Interviewer: The target is a hemerythrin HHE cation binding domain-containing protein from Roseobacteraceae: MGRKDHTSRRGDHGSPSEPAPLGNPLDFIQEDHLREREICNLIVRIAEAEQPDPDDISVVASFFSHELPPHLADEEQGLIHLLARRCRPEDEIGPLIARLDADRREAREEMAGLLALLNGAGADGFAFGDDNRARLRRYAARARRQLILEYAIILPFARLRLTAADLDALRRDMLARRGLDQLMEGKK

The starting minibinder has 64 residues: MKKGKTEEELEEVIKELLKEIAKKYGIDYAKEFYKSLKIDMKVKPTDLTIEDLKEIKKILLGEE

Predicted starting complex, target first:
Amino acid sequence: MGRKDHTSRRGDHGSPSEPAPLGNPLDFIQEDHLREREICNLIVRIAEAEQPDPDDISVVASFFSHELPPHLADEEQGLIHLLARRCRPEDEIGPLIARLDADRREAREEMAGLLALLNGAGADGFAFGDDNRARLRRYAARARRQLILEYAIILPFARLRLTAADLDALRRDMLARRGLDQLMEGKK
Amino acid sequence: MKKGKTEEELEEVIKELLKEIAKKYGIDYAKEFYKSLKIDMKVKPTDLTIEDLKEIKKILLGEE
């Protein structure tokens, strides 16, 4: 019997599941953006600390392992795909989508390296070297700016262009990606 | 002491940006853009900077 409970209770908010739970999926994506910006602030705090708080490190590592991958998939496989179908040439959304796709690929590679760095950090008296502090700061700054682009620019386009059927399809995919479509139906 | 000036400065930059966005993308997009920024400012009021708004302007309006 493993101790899987500890990882599944990351942040004690493991029922994102609320259910009603994703009423408007764009609102959920917006909340994920706000959560990720908080993680970026935590990464900066880790990079600035002489001896970072192990709890901060654990929160960030858990975020990268469990929260970020489905959020990226929501955007790459859902939101961006739908926007490409709904926007017009006059919206000039194509270059923005291409930038987001490129930045997402680069972010995945950086995330894997940073996750390995964070998982390798010991608890007692650990301190990152200057090169690794710089890596953490660069990631946080880049991610923060990309989140502002998505939050302020792309999400409003989604609210204007996506139809009710698009939103329903997005919502269903997001729930299925999290295993919540089955849980929600069982809970009724 | 003078921090309130910075928040006023942000709001003024946002107001000018909204006018430009409404001209190019229409009033309905500008309204959605503003709603998103207001939520962000409410949750993380010190996170959004003038430089962020400059980057948004560059991306949306084509300024180099």

Where do they meet?

Designer: Mainly along a helical stretch of the target, where I148, Y151, I153, P156 and F157 offer a largely nonpolar surface. Target R37, E92 and R144 supply salt bridges. Every structure and outcome here is a prediction, with no measured affinity behind it.

Interviewer: What do E32R and D40N do in the binder's second helix?

Designer: Predicted binding is far weaker. Originally, binder E32 rests against target P156, while D40 pairs with target R37 and touches Y151. The variant cannot be placed reliably. Added positive charge may be unwelcome near the target's arginines, but neither swap is isolated.

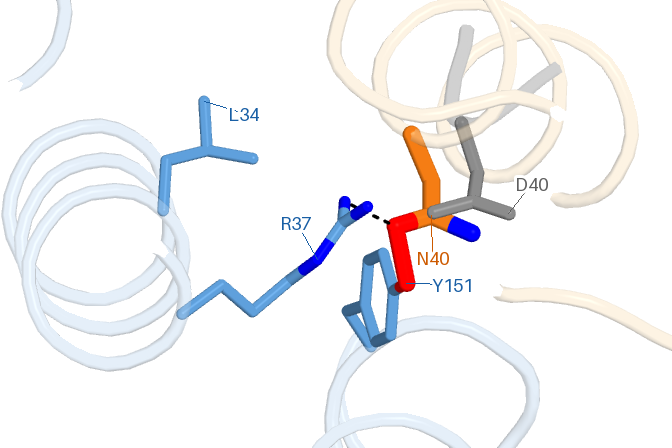
D40N near target L34, R37 and Y151, with the old side chain gray, the new one orange and target residues blue. In every panel, a dashed line is a polar contact in that particular model; a bond that most other predictions lack is treated as absent in the text.

Interviewer: And L10V with K44I?

Designer: The design ranks about level, so the start remains the current lead. Binder position 10, in the first helix, has no lasting target contact. Loop position 44 trades target E38 for R37, with no evident benefit.

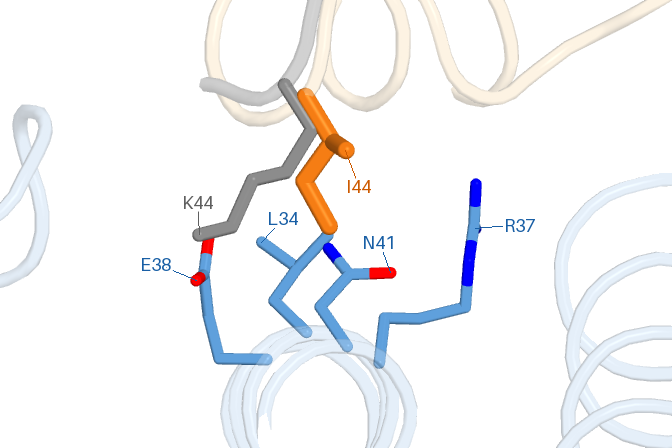
K44I beside target R37, E38 and N41.

Interviewer: What about Y29F and L60F?

Designer: That design ranks far lower. In the second helix, F29 keeps tyrosine's contacts with target P156, F157 and L160, but lacks the hydroxyl that hydrogen-bonds to the I153 backbone. In the third, F60 adds target F157 to its I153 contact. The missing bond or the bulkier ring could be responsible.

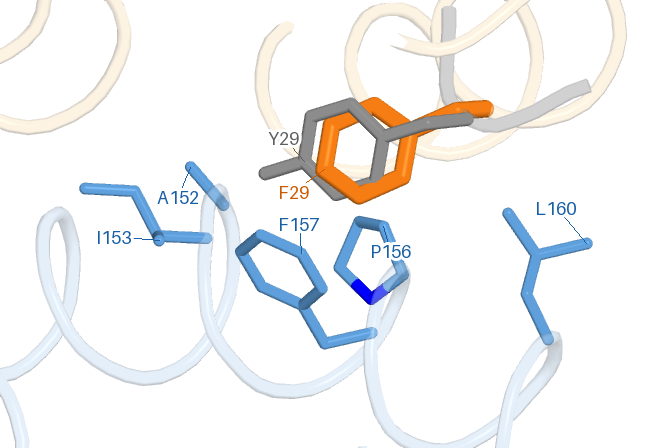
Y29F among target I153, P156, F157 and L160.

Interviewer: Y29R with I56L?

Designer: By the model, it is much less likely to bind. No dependable pose emerges, so the new contacts are unknown. Both original residues meet target I153, and a charge may suit that nonpolar patch poorly, though the third-helix swap at 56 could also contribute.

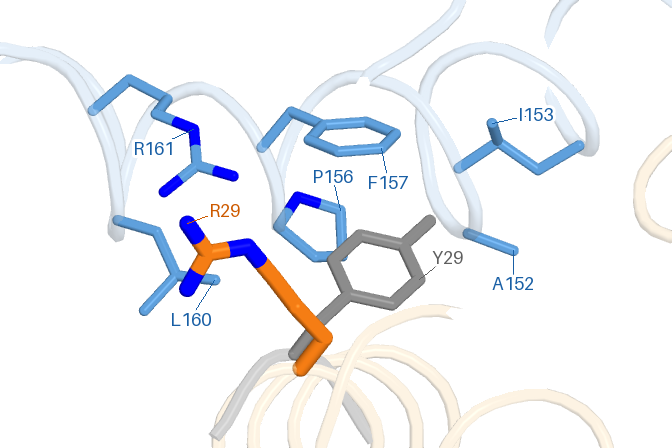
Y29R laid onto the earlier design's pose, near target I153, P156, F157 and L160.

Interviewer: How about K24Q and Y29M?

Designer: Predicted binding is weaker. Glutamine in the first helix gives up lysine's salt bridge to target E92. Methionine still lies against target I153, P156, F157 and L160, but loses the backbone hydrogen bond. Nonpolar contact apparently does not make up for these combined losses.

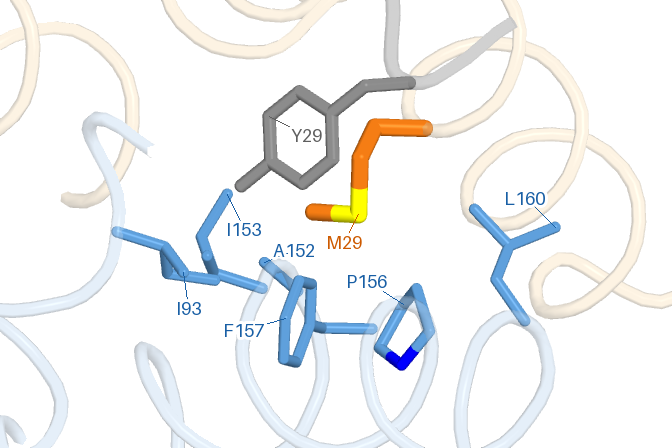
Y29M with target I93, I153, P156 and F157.

Interviewer: What happens with S36I and D40V?

Designer: The design ranks lower. Both second-helix positions keep touching target Y151 but lose their hydrogen bonds with it, and the salt bridge to target R37 goes. Binder I36 also reaches target L155 and P156, yet binder Y29 loses its hydrogen bond. The larger residue at 36 may unsettle the helix's fit, although valine could share the blame.

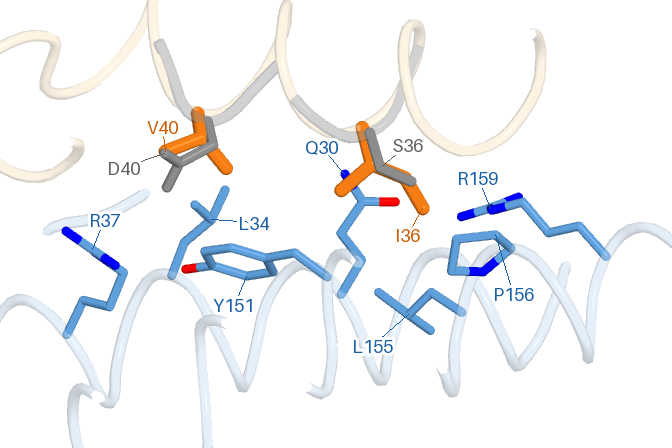
S36I and D40V facing target R37, Y151, L155 and P156.

Interviewer: And D40L alone?

Designer: Predicted binding is stronger, and this becomes the current lead. Leucine gives up the salt bridge to target R37 and the hydrogen bond with Y151, but stays against that ring, which binder I39 now touches too. Nonpolar cover seems to suit this spot. Leucine also favors helices more than valine does, though the earlier swaps at 40 had partners that cloud the comparison.

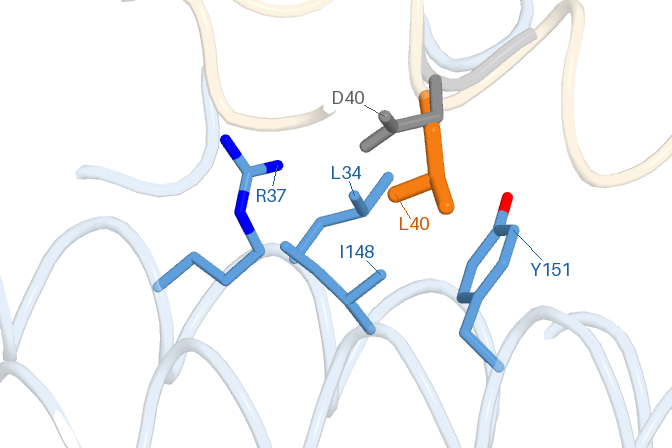
D40L near target R37, I148 and Y151.

Interviewer: With L40 in place, what do Y25N and L48I do?

Designer: The ranking hardly moves, and neither is kept. In the first helix, asparagine only grazes target F157, where tyrosine meets both D91 and F157. Loop residue I48 makes firmer contact with target I148 than leucine does. The effects may cancel, or both may be small.

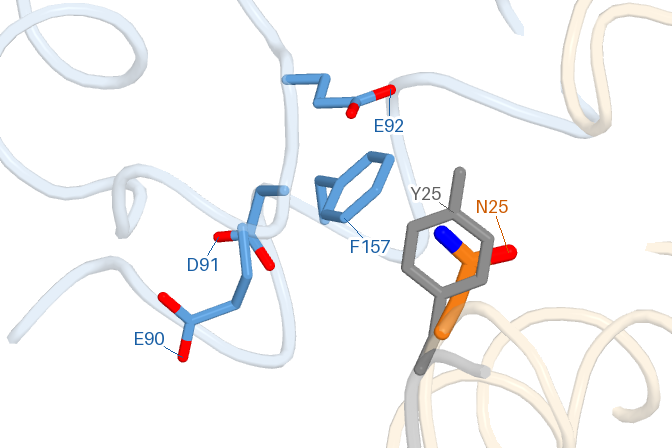
Y25N beside target D91, E92 and F157.

Interviewer: F33V together with I59L?

Designer: This design ranks higher, so both swaps join D40L in the current lead. Position 33, in the second helix, moves from target A152 to P156. Position 59, in the third, keeps target L96, L149 and I153. Binder Y29 gains target I93 and binder L40 gains target I148, while some other contacts lapse. The helices may settle more favorably, but neither swap can take sole credit.

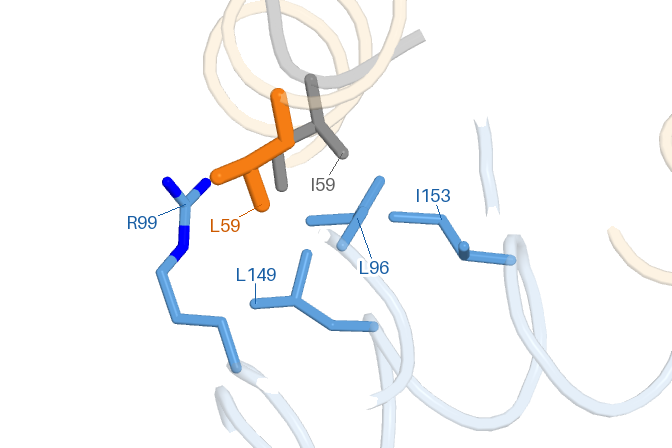
I59L among target L96, L149 and I153.

Interviewer: What about L10V with V43E?

Designer: Predicted binding is essentially unchanged, and the current lead stays. Binder position 10 again makes no steady contact. In the loop, valine skims target L34 and R37, while glutamate only brushes L34.

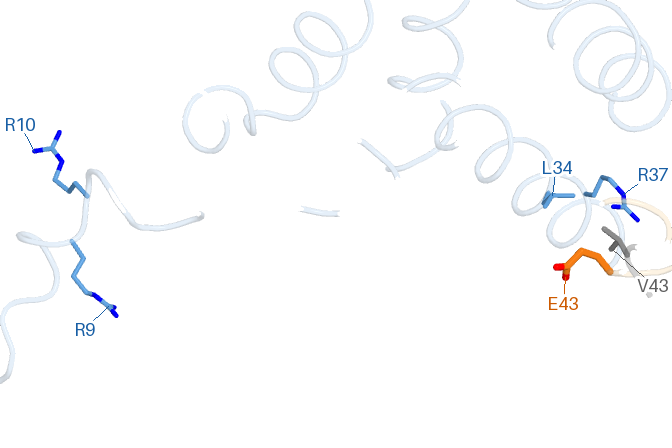
V43E near target L34 and R37.

Interviewer: And V43E by itself?

Designer: It ranks lower. Glutamate again only brushes target L34, while binder D47 loses its salt bridge to target R37 and its packing against R144. Another acid may disturb the loop, but the contacts don't explain why including L10V changes the outcome.

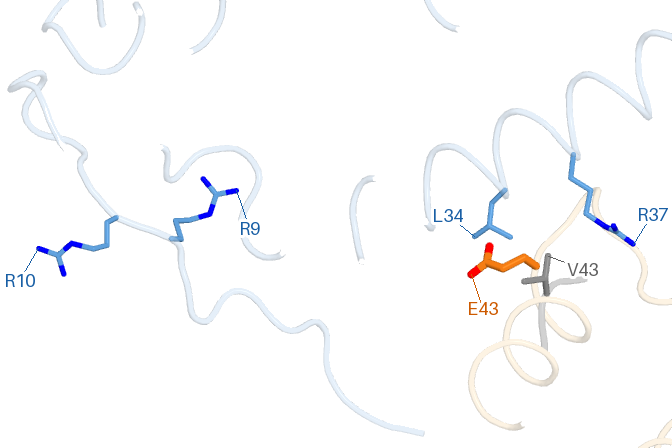
V43E with target R9, R10, L34 and R37.

Interviewer: How does L60M fare?

Designer: The model makes it less likely to bind. In the current lead, this third-helix leucine nestles against target I93, L96 and I153. Methionine keeps only I153, and neighboring binder L59 loses that same residue. Leucine's branched shape probably fills the space better than a flexible chain.

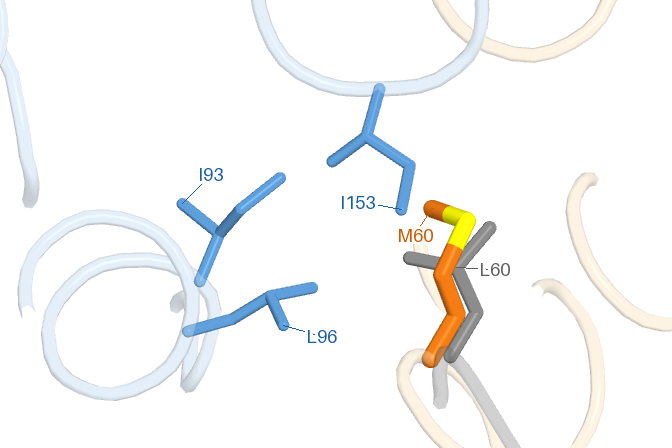
L60M beside target I93, L96 and I153.

Interviewer: What does D47W do in the loop?

Designer: Predicted binding is far weaker. Tryptophan touches target R37, R144 and I148 and keeps the backbone hydrogen bond with R144, but cannot replace aspartate's salt bridge to R37. The binder shifts, and its Y29, I39 and L40 lose contacts. Lost charge and added bulk plausibly both matter.

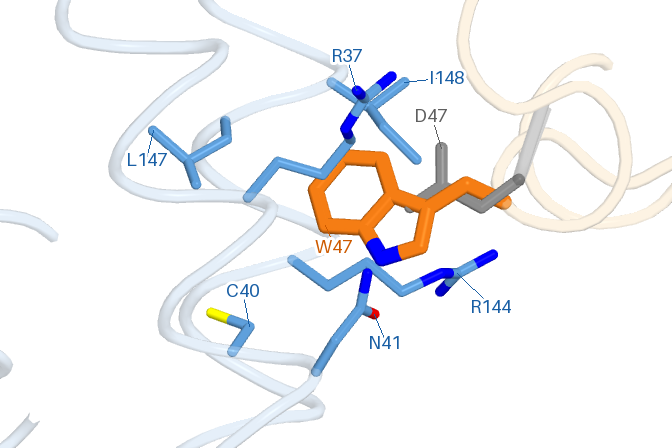
D47W among target R37, R144 and I148.

Interviewer: And L18A with V43E?

Designer: It ranks about even with the current lead, so neither swap carries forward. Position 18, in the first helix, has no persistent target contact before or after. Binder E43 now forms a salt bridge with target R37 as D47 loses its own. That exchange may explain why this design holds level while V43E alone falls.

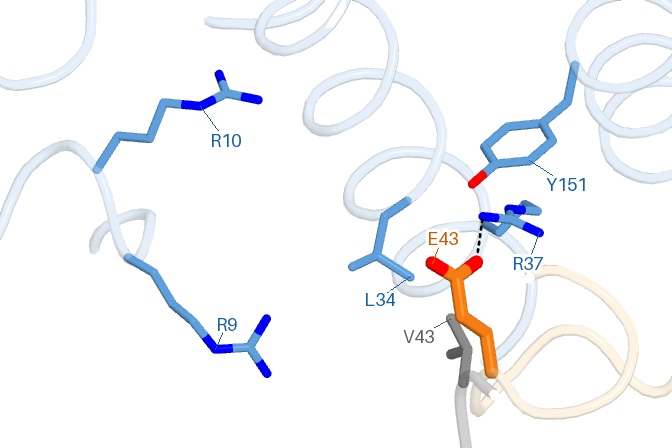
V43E near target L34, R37 and Y151.

Interviewer: What about L60A?

Designer: The design ranks lower. Alanine loses leucine's contact with target I93 and scarcely reaches L96 and I153. Together with the methionine result, this suggests that position 60 needs both size and a suitable shape.

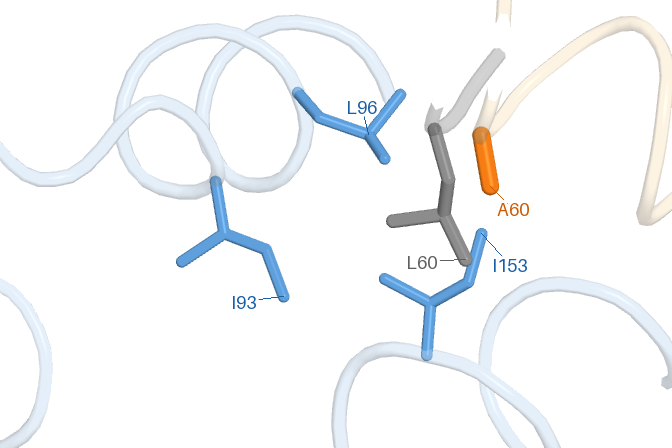
L60A facing target I93, L96 and I153.

Interviewer: Which design is best overall?

Designer: The one carrying F33V, D40L and I59L, which ranks above the start and has a confidently predicted interface: MKKGKTEEELEEVIKELLKEIAKKYGIDYAKEVYKSLKILMKVKPTDLTIEDLKEIKKLLLGEE

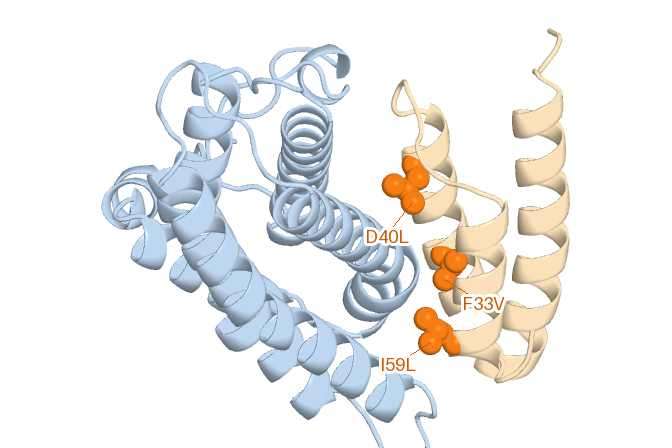
The whole final complex, with the target pale blue, the binder pale orange and the side chains changed by F33V, D40L and I59L as orange spheres.

Interviewer: So what does this target want from a binder?

Designer: The predictions favor well-fitted nonpolar side chains: leucine at binder 40 against target I148 and Y151, and leucine at 60 against target I93, L96 and I153. Binder V33 and L59 are favored as a pair, with V33 on target P156 and L59 on target L96, L149 and I153. At binder 29 they favor tyrosine, whose ring covers target P156, F157 and L160 while its hydroxyl reaches the I153 backbone, though every replacement there comes with another swap.

Around that core, the favored design keeps a small polar S36 by target Y151 and complementary charges: binder D47 with target R37, binder D52 with target R144, and binder K24 with target E92. Of these, only D47 is changed in isolation. The predictions argue against tryptophan at 47, methionine or alanine at 60, glutamate alone at 43, and the combined shift toward positive charge at 32 and 40.